Mutating a minibinder against an Fe2OG dioxygenase domain-containing protein from Acidimicrobiales

Target sequence: MLGEVLGLPELAARSVNGPDMLACIDYRPSPDGTEAVIDGQLRMGAHSDYTTYTLLLADPVPGLQIVGSDGSWVDVIPAAGNLLMNVGDLLAIWTNDAWPSTLHRVVPMALGAAERRRSVAWFHYPDPDVVVAPLPAFVDDGESRYGATRVDAHVRGKLGAPKTGEAPTSASTIAERPV

Starting binder: QDYDEEGVFEFMRTLSPSEIAALMREVYEKMSEYDDEDDGEKLIEALEEAASEYSDDAGFTYRYRR

Predicted complex (target, then binder):
Amino acid sequence: MLGEVLGLPELAARSVNGPDMLACIDYRPSPDGTEAVIDGQLRMGAHSDYTTYTLLLADPVPGLQIVGSDGSWVDVIPAAGNLLMNVGDLLAIWTNDAWPSTLHRVVPMALGAAERRRSVAWFHYPDPDVVVAPLPAFVDDGESRYGATRVDAHVRGKLGAPKTGEAPTSASTIAERPV
Amino acid sequence: QDYDEEGVFEFMRTLSPSEIAALMREVYEKMSEYDDEDDGEKLIEALEEAASEYSDDAGFTYRYRR
Repeated sequence: MLGEVLGLPELAARSVNGPDMLACIDYRPSPDGTEAVIDGQLRMGAHSDYTTYTLLLADPVPGLQIVGSDGSWVDVIPAAGNLLMNVGDLLAIWTNDAWPSTLHRVVPMALGAAERRRSVAWFHYPDPDVVVAPLPAFVDDGESRYGATRVDAHVRGKLGAPKTGEAPTSASTIAERPV
Repeated sequence: QDYDEEGVFEFMRTLSPSEIAALMREVYEKMSEYDDEDDGEKLIEALEEAASEYSDDAGFTYRYRR
């Protein structure tokens, strides 16, 4: 279990009754094969996940991008059959950004056109009534980057936020993103 | 006519890491088997069957994007 691997049994104790979610998304090429890719258009806008963590199993083709350390978008092309793990907002809060949540997006890949990208994601959440704040072990120097947030309030605040191509300013603004 | 399709399952219990991985791989395989737009109902049934092996009470919502 993730909590045991991290040495944080509090994560496991607070994630018992779900809901966890599995999403499957089939990104297909245009049926007629002639639709031009509009510059700047995204298949999924830039966002961070509202989860503790997210697991991803996706086709080994371009489409998924993350923000690199210099603020540029970097392609992530998984090995066939490998699961990727993204740190979600809630784990970033719990760890006081020791493990930051990274923005990612899905872009259309016009070059080599006709490529299908299948994606299965598992979204792991703490129980909805849990209050998430930086754990004491991550605030020993006295600097907390986050206040306390209920899981259900955080998820509600993130629903409806527009997904865009804009780069984020920092992971420390996770809780302030609009609905 | 849809370019992107999305299915969402909601699980009211935490699955083990091995259960999660097995289910994700089975869902991925089913998506490969049903790649025609006209097979959407068959795909939904196949995904529900796969999910039921891991949770009798999994809720399922299917919707397309665009």

The site centers on the target strand from Asp20 to Arg28, which pairs with the binder's first strand through backbone hydrogen bonds. The binder's first helix lies across a neighboring hydrophobic surface that includes target Leu55, Leu57, Val120 and Trp122. All structures and binding effects here come from computation, with no measurement behind them. Each variant is built on and compared with the current lead, initially the starting binder, and its mutations carry forward only if it takes over.

1. G7Q/M24Y/R25L. Binder Gly7 pairs with the backbone of target Cys24. Binder Met24 packs against target Leu55, Leu56, Leu57, Leu83, Val120, Ala121 and Trp122, while binder Arg25 touches target Leu57 and hydrogen-bonds to the Gly81 backbone. Predicted affinity decreases sharply, and no reliable pose emerges. A rigid tyrosine may not fit where flexible methionine does, but the three mutations cannot be separated.

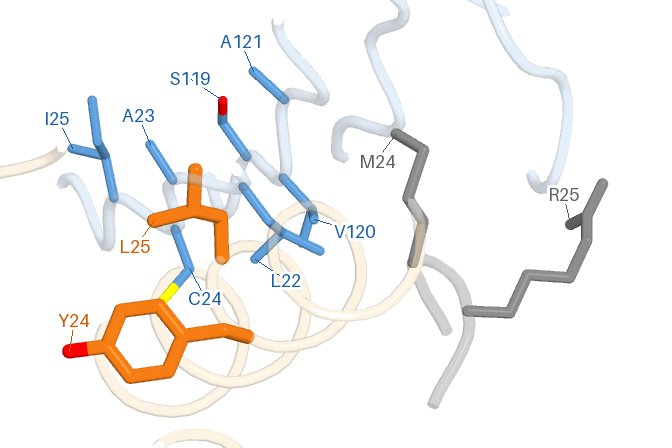
M24Y and R25L laid onto the earlier pose near target Leu22, Cys24 and Val120, with old side chains gray, new ones orange and target residues blue. Each close-up shows one of several predicted models, with close polar atoms joined by dashes; the text follows the consensus of the predictions, so the two can differ.

2. I20V/L23F/R66M. Binder Ile20 rests on target Trp122 and binder Leu23 on target Leu22; binder Arg66 has no stable target contact. The combination is predicted to weaken binding. Its placement is too uncertain to read contacts from, so crowding by the larger phenylalanine is only one possible cause.

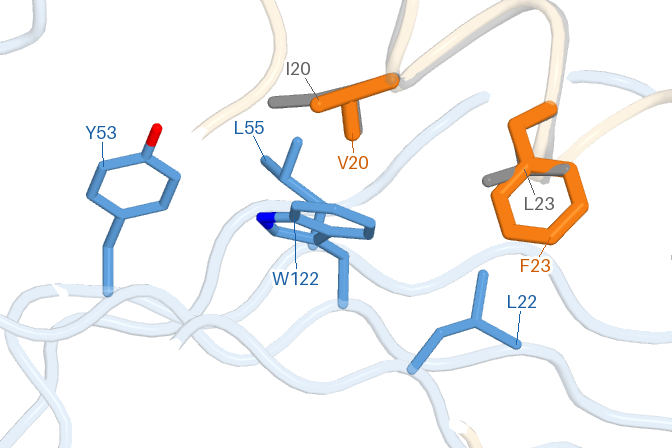
I20V and L23F with target Leu22, Tyr53, Leu55 and Trp122.

3. D36S. Binder Asp36, in the loop after the first helix, only grazes target Arg28. Predicted affinity is essentially unchanged. Serine makes the same glancing contact, suggesting that the negative charge here contributes little despite the nearby arginine.

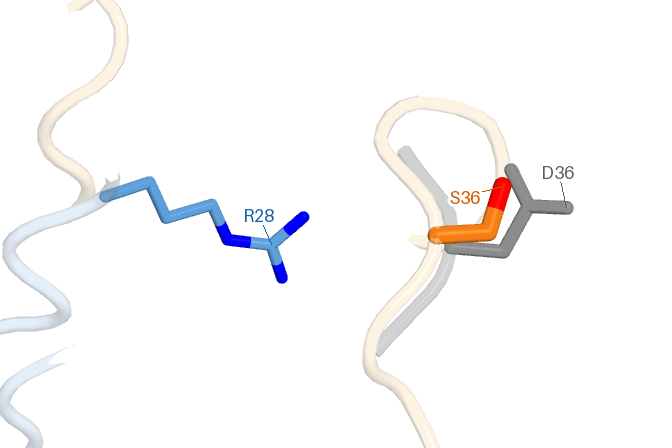
D36S beside target Arg28.

4. V8A. Binder Val8, in the paired strand, lightly brushes target Met21, Leu22 and Ala23. The mutation is predicted to leave binding about where it was. Alanine brushes the same residues, and binder Tyr34 gains a backbone hydrogen bond to target Arg116. Trimming a side chain so loosely engaged appears to cost little.

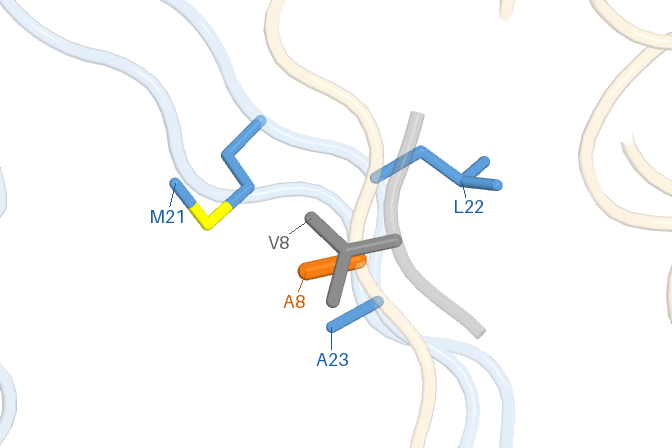
V8A opposite target Met21, Leu22 and Ala23.

5. M24W. Binder Met24 reaches from the helix into the hydrophobic patch around target Leu57, Val120 and Trp122. Tryptophan is predicted to destabilize the complex severely, and the binder has no dependable pose. Here the position is tested alone. Together with the tyrosine in variant 1, the result suggests a space that accepts a slim, flexible chain but not a bulky aromatic ring.

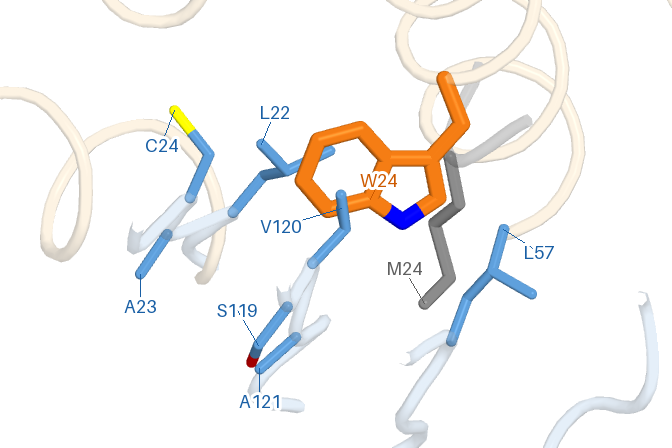
M24W laid onto the earlier pose among target Leu22, Cys24, Leu57, Val120 and Ala121.

6. D4A. Binder Asp4, early in the first strand, packs on target Tyr27. The mutation is predicted to boost binding, and this variant becomes the current lead. Alanine keeps the Tyr27 contact. Binder Asp2 gains a salt bridge to target Arg43, and binder Tyr3 and Met12 now pack on target Arg28 and Pro19 respectively, although binder Asp35 loses its backbone hydrogen bond to Arg28. A methyl group probably suits the aromatic neighbor better than a carboxylate does, and aspartate is a poor strand former, so removing it may help the N-terminus settle.

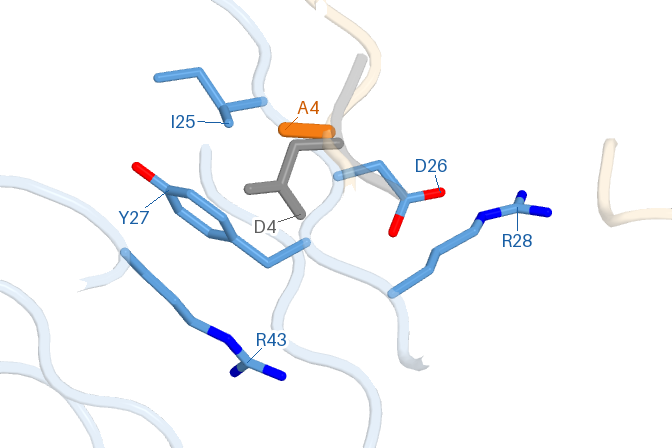
D4A with target Ile25, Asp26, Tyr27, Arg28 and Arg43.

7. G7V/D39Q/K42E. Binder Gly7 makes backbone hydrogen bonding with target Cys24, whereas binder Asp39 and Lys42 have no lasting target contact. Predicted affinity increases, and all three mutations enter the current lead. Val7 preserves the pairing, and positions 39 and 42 stay off the interface. Binder Val8 now packs on target Met21, and binder Phe11 picks up target Leu22 as binder Val27 lets go of it. Replacing flexible glycine with strand-favoring valine could steady the paired strand, though no single mutation can be given the credit.

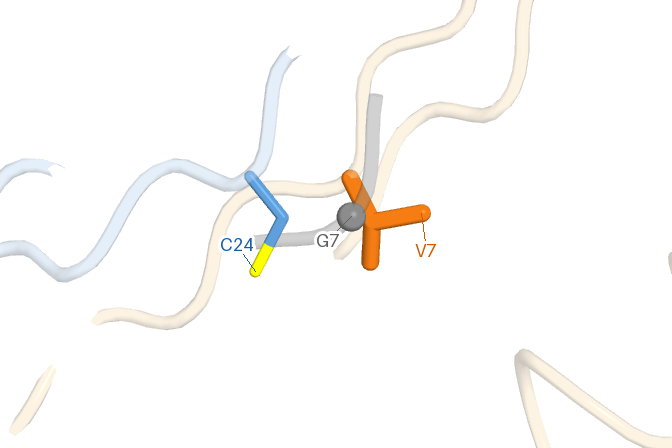
G7V next to target Cys24.

8. F60Y. Binder Phe60 lies in the second strand and makes no consistent contact with the target. Tyrosine is predicted to strengthen binding, so it joins the current lead. It also stays clear of the target, and the only contact gained is between binder Asp2 and target Pro29. The contacts do not explain the gain, which may arise within the binder's own fold.

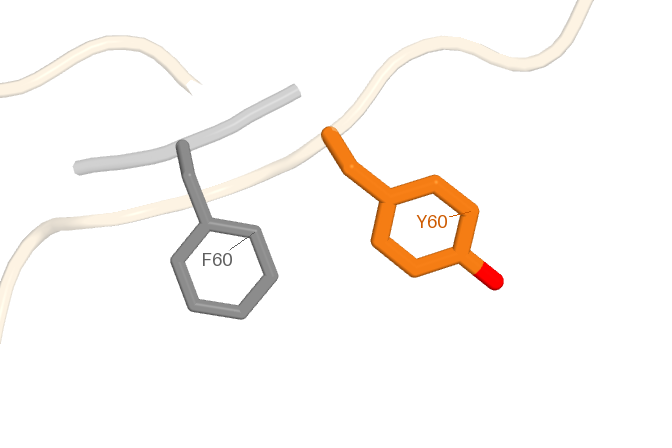
F60Y, with the old binder laid onto the new pose and no target residue close enough to draw.

9. D2P. Binder Asp2 now packs on target Arg28, Pro29, Arg43 and Pro108, hydrogen-bonds to the backbones of Ser30 and Met109, and forms the salt bridge with Arg43. Predicted affinity holds steady, and the current lead keeps aspartate. Proline merely skims target Arg28 and Glu35. That so much contact can go at no apparent cost is surprising; perhaps the rigid ring compensates by ordering the N-terminus.

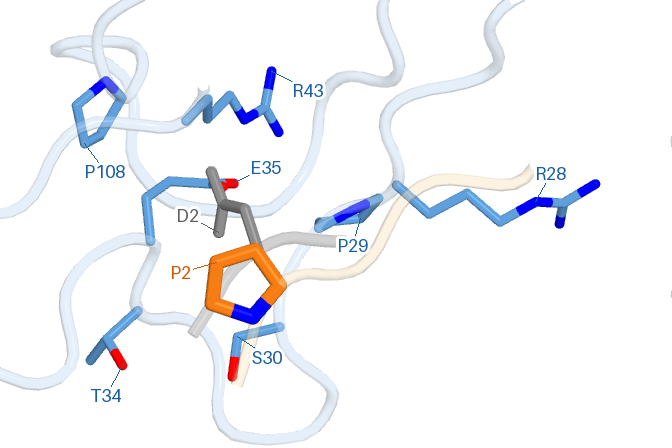
D2P near target Arg28, Pro29, Ser30, Glu35, Arg43 and Pro108.

10. I20V/V27S/E37P. Binder Ile20 touches target Trp122, binder Val27 packs on target Cys24 and Val120, and binder Glu37 forms a salt bridge with target Arg28. Together the mutations are expected to hurt binding. Val20 still reaches Trp122, but Ser27 retains only Val120, and Pro37 lies against Arg28 without a charge to pair with it. Binder Phe11 also loses target Leu22, while a few contacts form elsewhere. A hydroxyl on a hydrophobic surface and a missing salt bridge are both plausible costs.

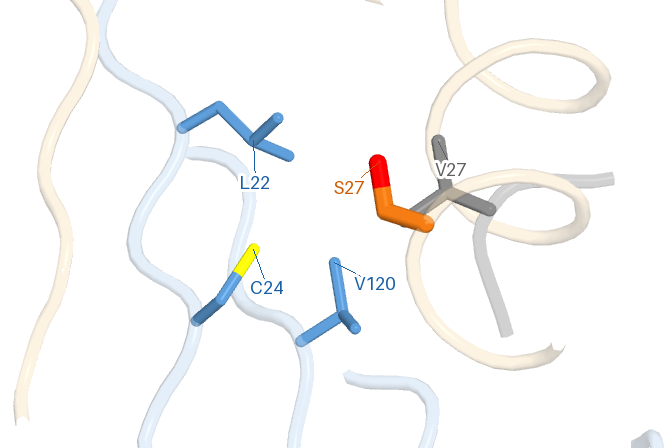
V27S facing target Leu22, Cys24 and Val120.

11. D35P. In the current lead, binder Asp35 makes backbone hydrogen bonds to target Arg28 and Arg116. Proline is predicted to diminish binding. The Arg28 bond survives and the Arg116 bond does not; binder Asp2 also slips off target Pro108. New contacts from binder Tyr28 to target Arg118 and binder Met31 to target Asp26 apparently do not compensate. Proline likely restricts the loop's shape, and it removes a negative charge from between two arginines.

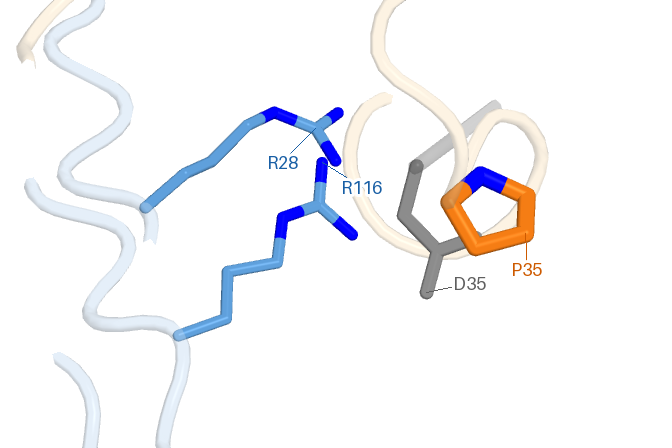
D35P with target Arg28 and Arg116, the old binder laid onto the new pose.

12. V8K/F11M/D35P. Binder Val8 packs on target Met21 and Ala23. Binder Phe11 pairs with the backbone of target Asp20 and packs on Leu22 and Trp122, and binder Asp35 bonds to target Arg28 and Arg116. Predicted affinity decreases. Lys8 and Met11 keep their predecessors' contacts, while Pro35 again loses Arg116. Among other shifts, binder Asp2 releases target Pro29 and Met109, and binder Thr14 loses its backbone pairing with target Val16. D35P alone is already unfavorable, so this says little about the other two mutations.

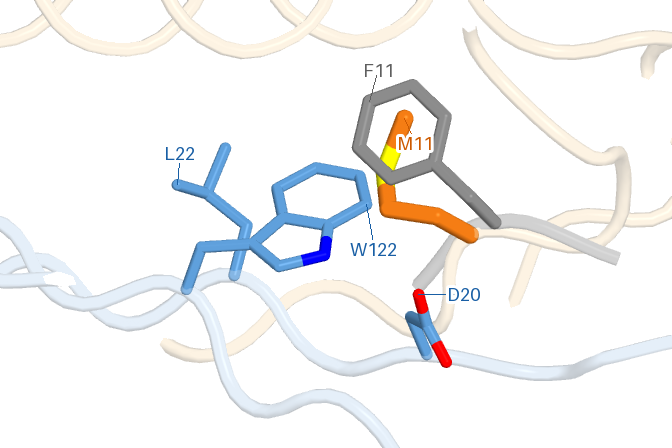
F11M against target Asp20, Leu22 and Trp122.

13. D2S. Binder Asp2 sits among the target loops that carry Pro29, Ser30 and Met109, paired in charge with target Arg43. The swap is predicted to destabilize the complex. Serine holds no persistent target contact, binder Tyr3 comes off target Pro29 and Pro31, and binder Met12 leaves target Pro19. Since proline gives up the same salt bridge without penalty, charge alone is an unlikely explanation. Serine may offer neither aspartate's anchoring nor proline's stiffness, letting the neighboring tyrosine drift.

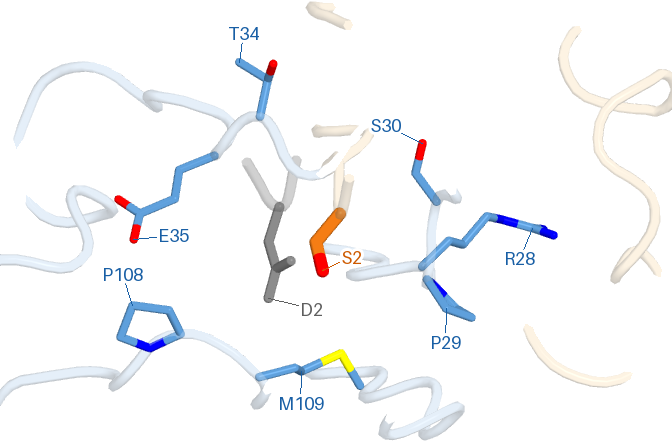
D2S near target Arg28, Pro29, Ser30, Pro108 and Met109.

14. Q1E/L15F/E37K. Binder Gln1 hydrogen-bonds to target Ser30 through its backbone, and both bonds to and packs on target Gln41. Binder Leu15 rests on target Trp122, and binder Glu37 has its salt bridge to target Arg28. This set is predicted to weaken binding greatly. Glu1 only grazes target Ser30, Glu35 and Ala36, Lys37 hardly reaches Arg28, and binder Asp2 loses several contacts. Phe15 stays on Trp122. Both charge changes put like charges near each other, Glu1 by Glu35 and Lys37 by Arg28, which may explain the drop, though a cost from phenylalanine cannot be excluded.

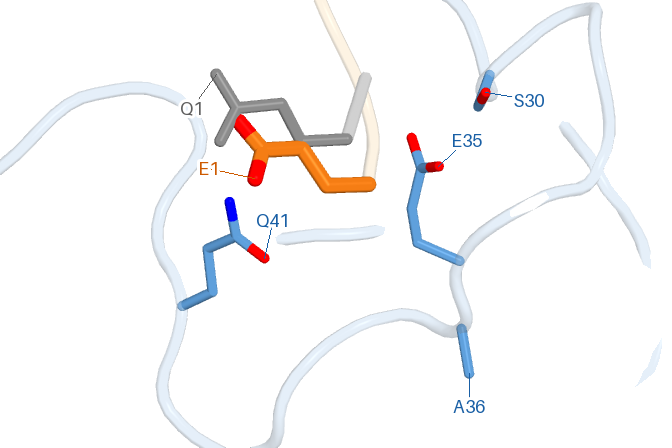
Q1E with target Ser30, Glu35, Ala36 and Gln41.

15. V8K/V27S/M31L. Binder Val8 contacts target Met21 and Ala23, binder Val27 contacts target Cys24 and Val120, and binder Met31 lies on target Cys24, Ile25 and Arg118. The variant is predicted to diminish binding. Lys8 keeps both contacts, but Ser27 loses Cys24 and Leu31 loses Ile25. As in variant 10, binder Phe11 comes away from target Leu22. The repeated pattern points toward serine loosening the hydrophobic packing, although V27S is not tested by itself.

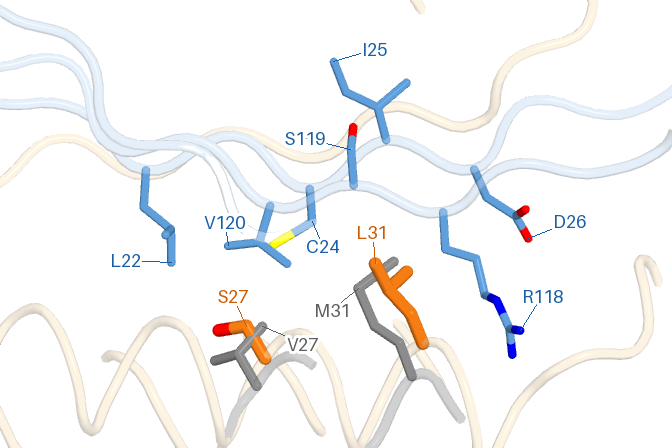
M31L and V27S with target Leu22, Cys24, Ile25, Arg118 and Val120.

16. Q1G. Binder Gln1 engages target Gln41 with its side chain and target Ser30 with its backbone. Predicted binding stays level, and the current lead retains glutamine. Glycine gives up Gln41 but makes backbone hydrogen bonds with target Ser30 and Thr34, while binder Tyr3 gains packing on Ser30. Backbone contacts seem to suffice at this terminus.

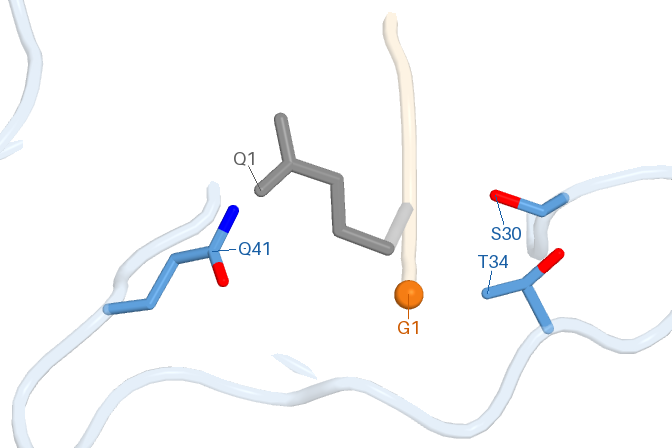
Q1G among target Ser30, Thr34 and Gln41.

17. I20V. Binder Ile20, near the start of the first helix, packs on target Trp122. On its own, the mutation is expected to help binding, and the variant becomes the current lead. Valine keeps the Trp122 contact, binder Tyr3 gains target Ser30, and binder Met12 loses target Pro19. The smaller side chain may seat the helix more comfortably, but the contacts give no clear reason. The losses in variants 2 and 10 therefore probably stem from the accompanying mutations.

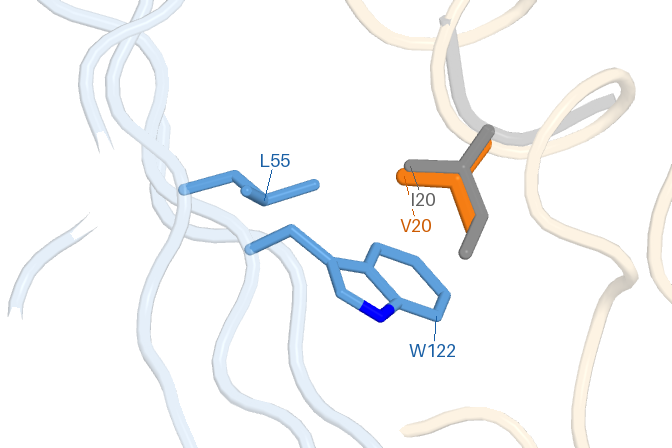
I20V beside target Leu55 and Trp122.

18. E5L/E10P/A51V. Binder Glu5 pairs with the backbone of target Asp26, binder Glu10 packs on target Pro19 and Met21, and binder Ala51, in the second helix, has no regular target contact. Predicted affinity decreases. Leu5 maintains the pairing and Val51 just brushes target Leu22, while Pro10 is left only skimming target Asp20 and Met21. Binder Thr14 and Tyr28 gain some packing, but binder Asp2 and Tyr3 lose contacts. Proline, which lacks a backbone NH and tends to distort strands, is the likeliest cause, though it is not isolated.

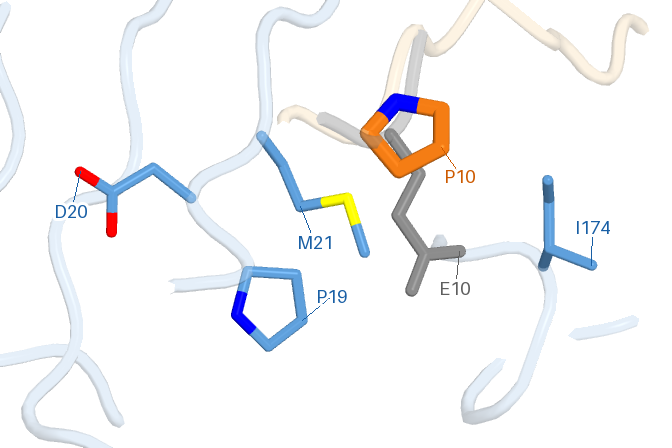
E10P near target Pro19, Asp20, Met21 and Ile174.

The best design overall is variant 17, carrying D4A/G7V/I20V/D39Q/K42E/F60Y. It is predicted to bind far more strongly than the starting binder, with a confidently modelled interface.

Final binder: QDYAEEVVFEFMRTLSPSEVAALMREVYEKMSEYDDEDQGEELIEALEEAASEYSDDAGYTYRYRR

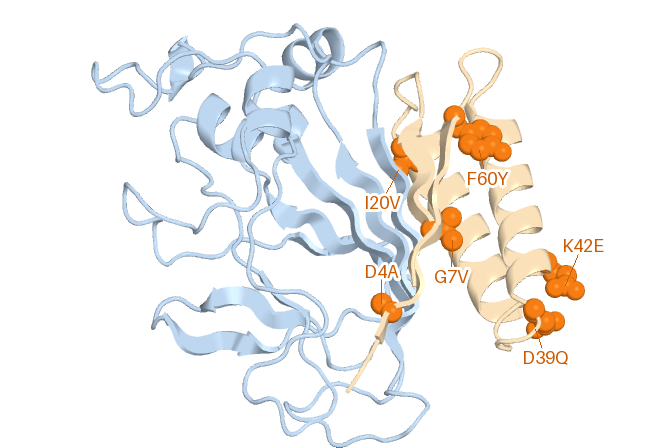
The whole final complex, with the target pale blue, the binder pale orange and side chains that differ from the start as orange spheres.

Against this target, the predictions favor a regular binder strand whose positions 3, 5, 7, 9 and 11 pair with target Arg28, Asp26, Cys24, Leu22 and Asp20. Alanine is preferred to aspartate at binder position 4, against target Tyr27. Valine suits position 7, though it arrived with other mutations, and proline within the strand is best avoided.

On the binder's hydrophobic face, the predictions favor modest, nonpolar side chains: methionine at 24 in the patch around target Leu57 and Val120, valine at 20 against target Trp122, and probably valine at 27 and methionine at 31 over target Cys24. Binder Phe9, Phe11, Leu15 and Leu23 complete the cover of target Leu22 and Trp122. A bulky aromatic at 24 is the clearest thing to avoid, and serine at 27 is suspect.

At the polar end, the favored designs keep binder Asp2 near target Arg43, with Tyr3 packed on the target's Pro29 loop, and acidic residues at 35 and 37 near target Arg116 and Arg28. Glycine at 1, proline at 2 and serine at 36 are tolerated. Serine at 2 and proline at 35 are disfavored, as is, less certainly, placing like charges together at 1 or 37. Tyrosine at binder position 60 is favored even without touching the target.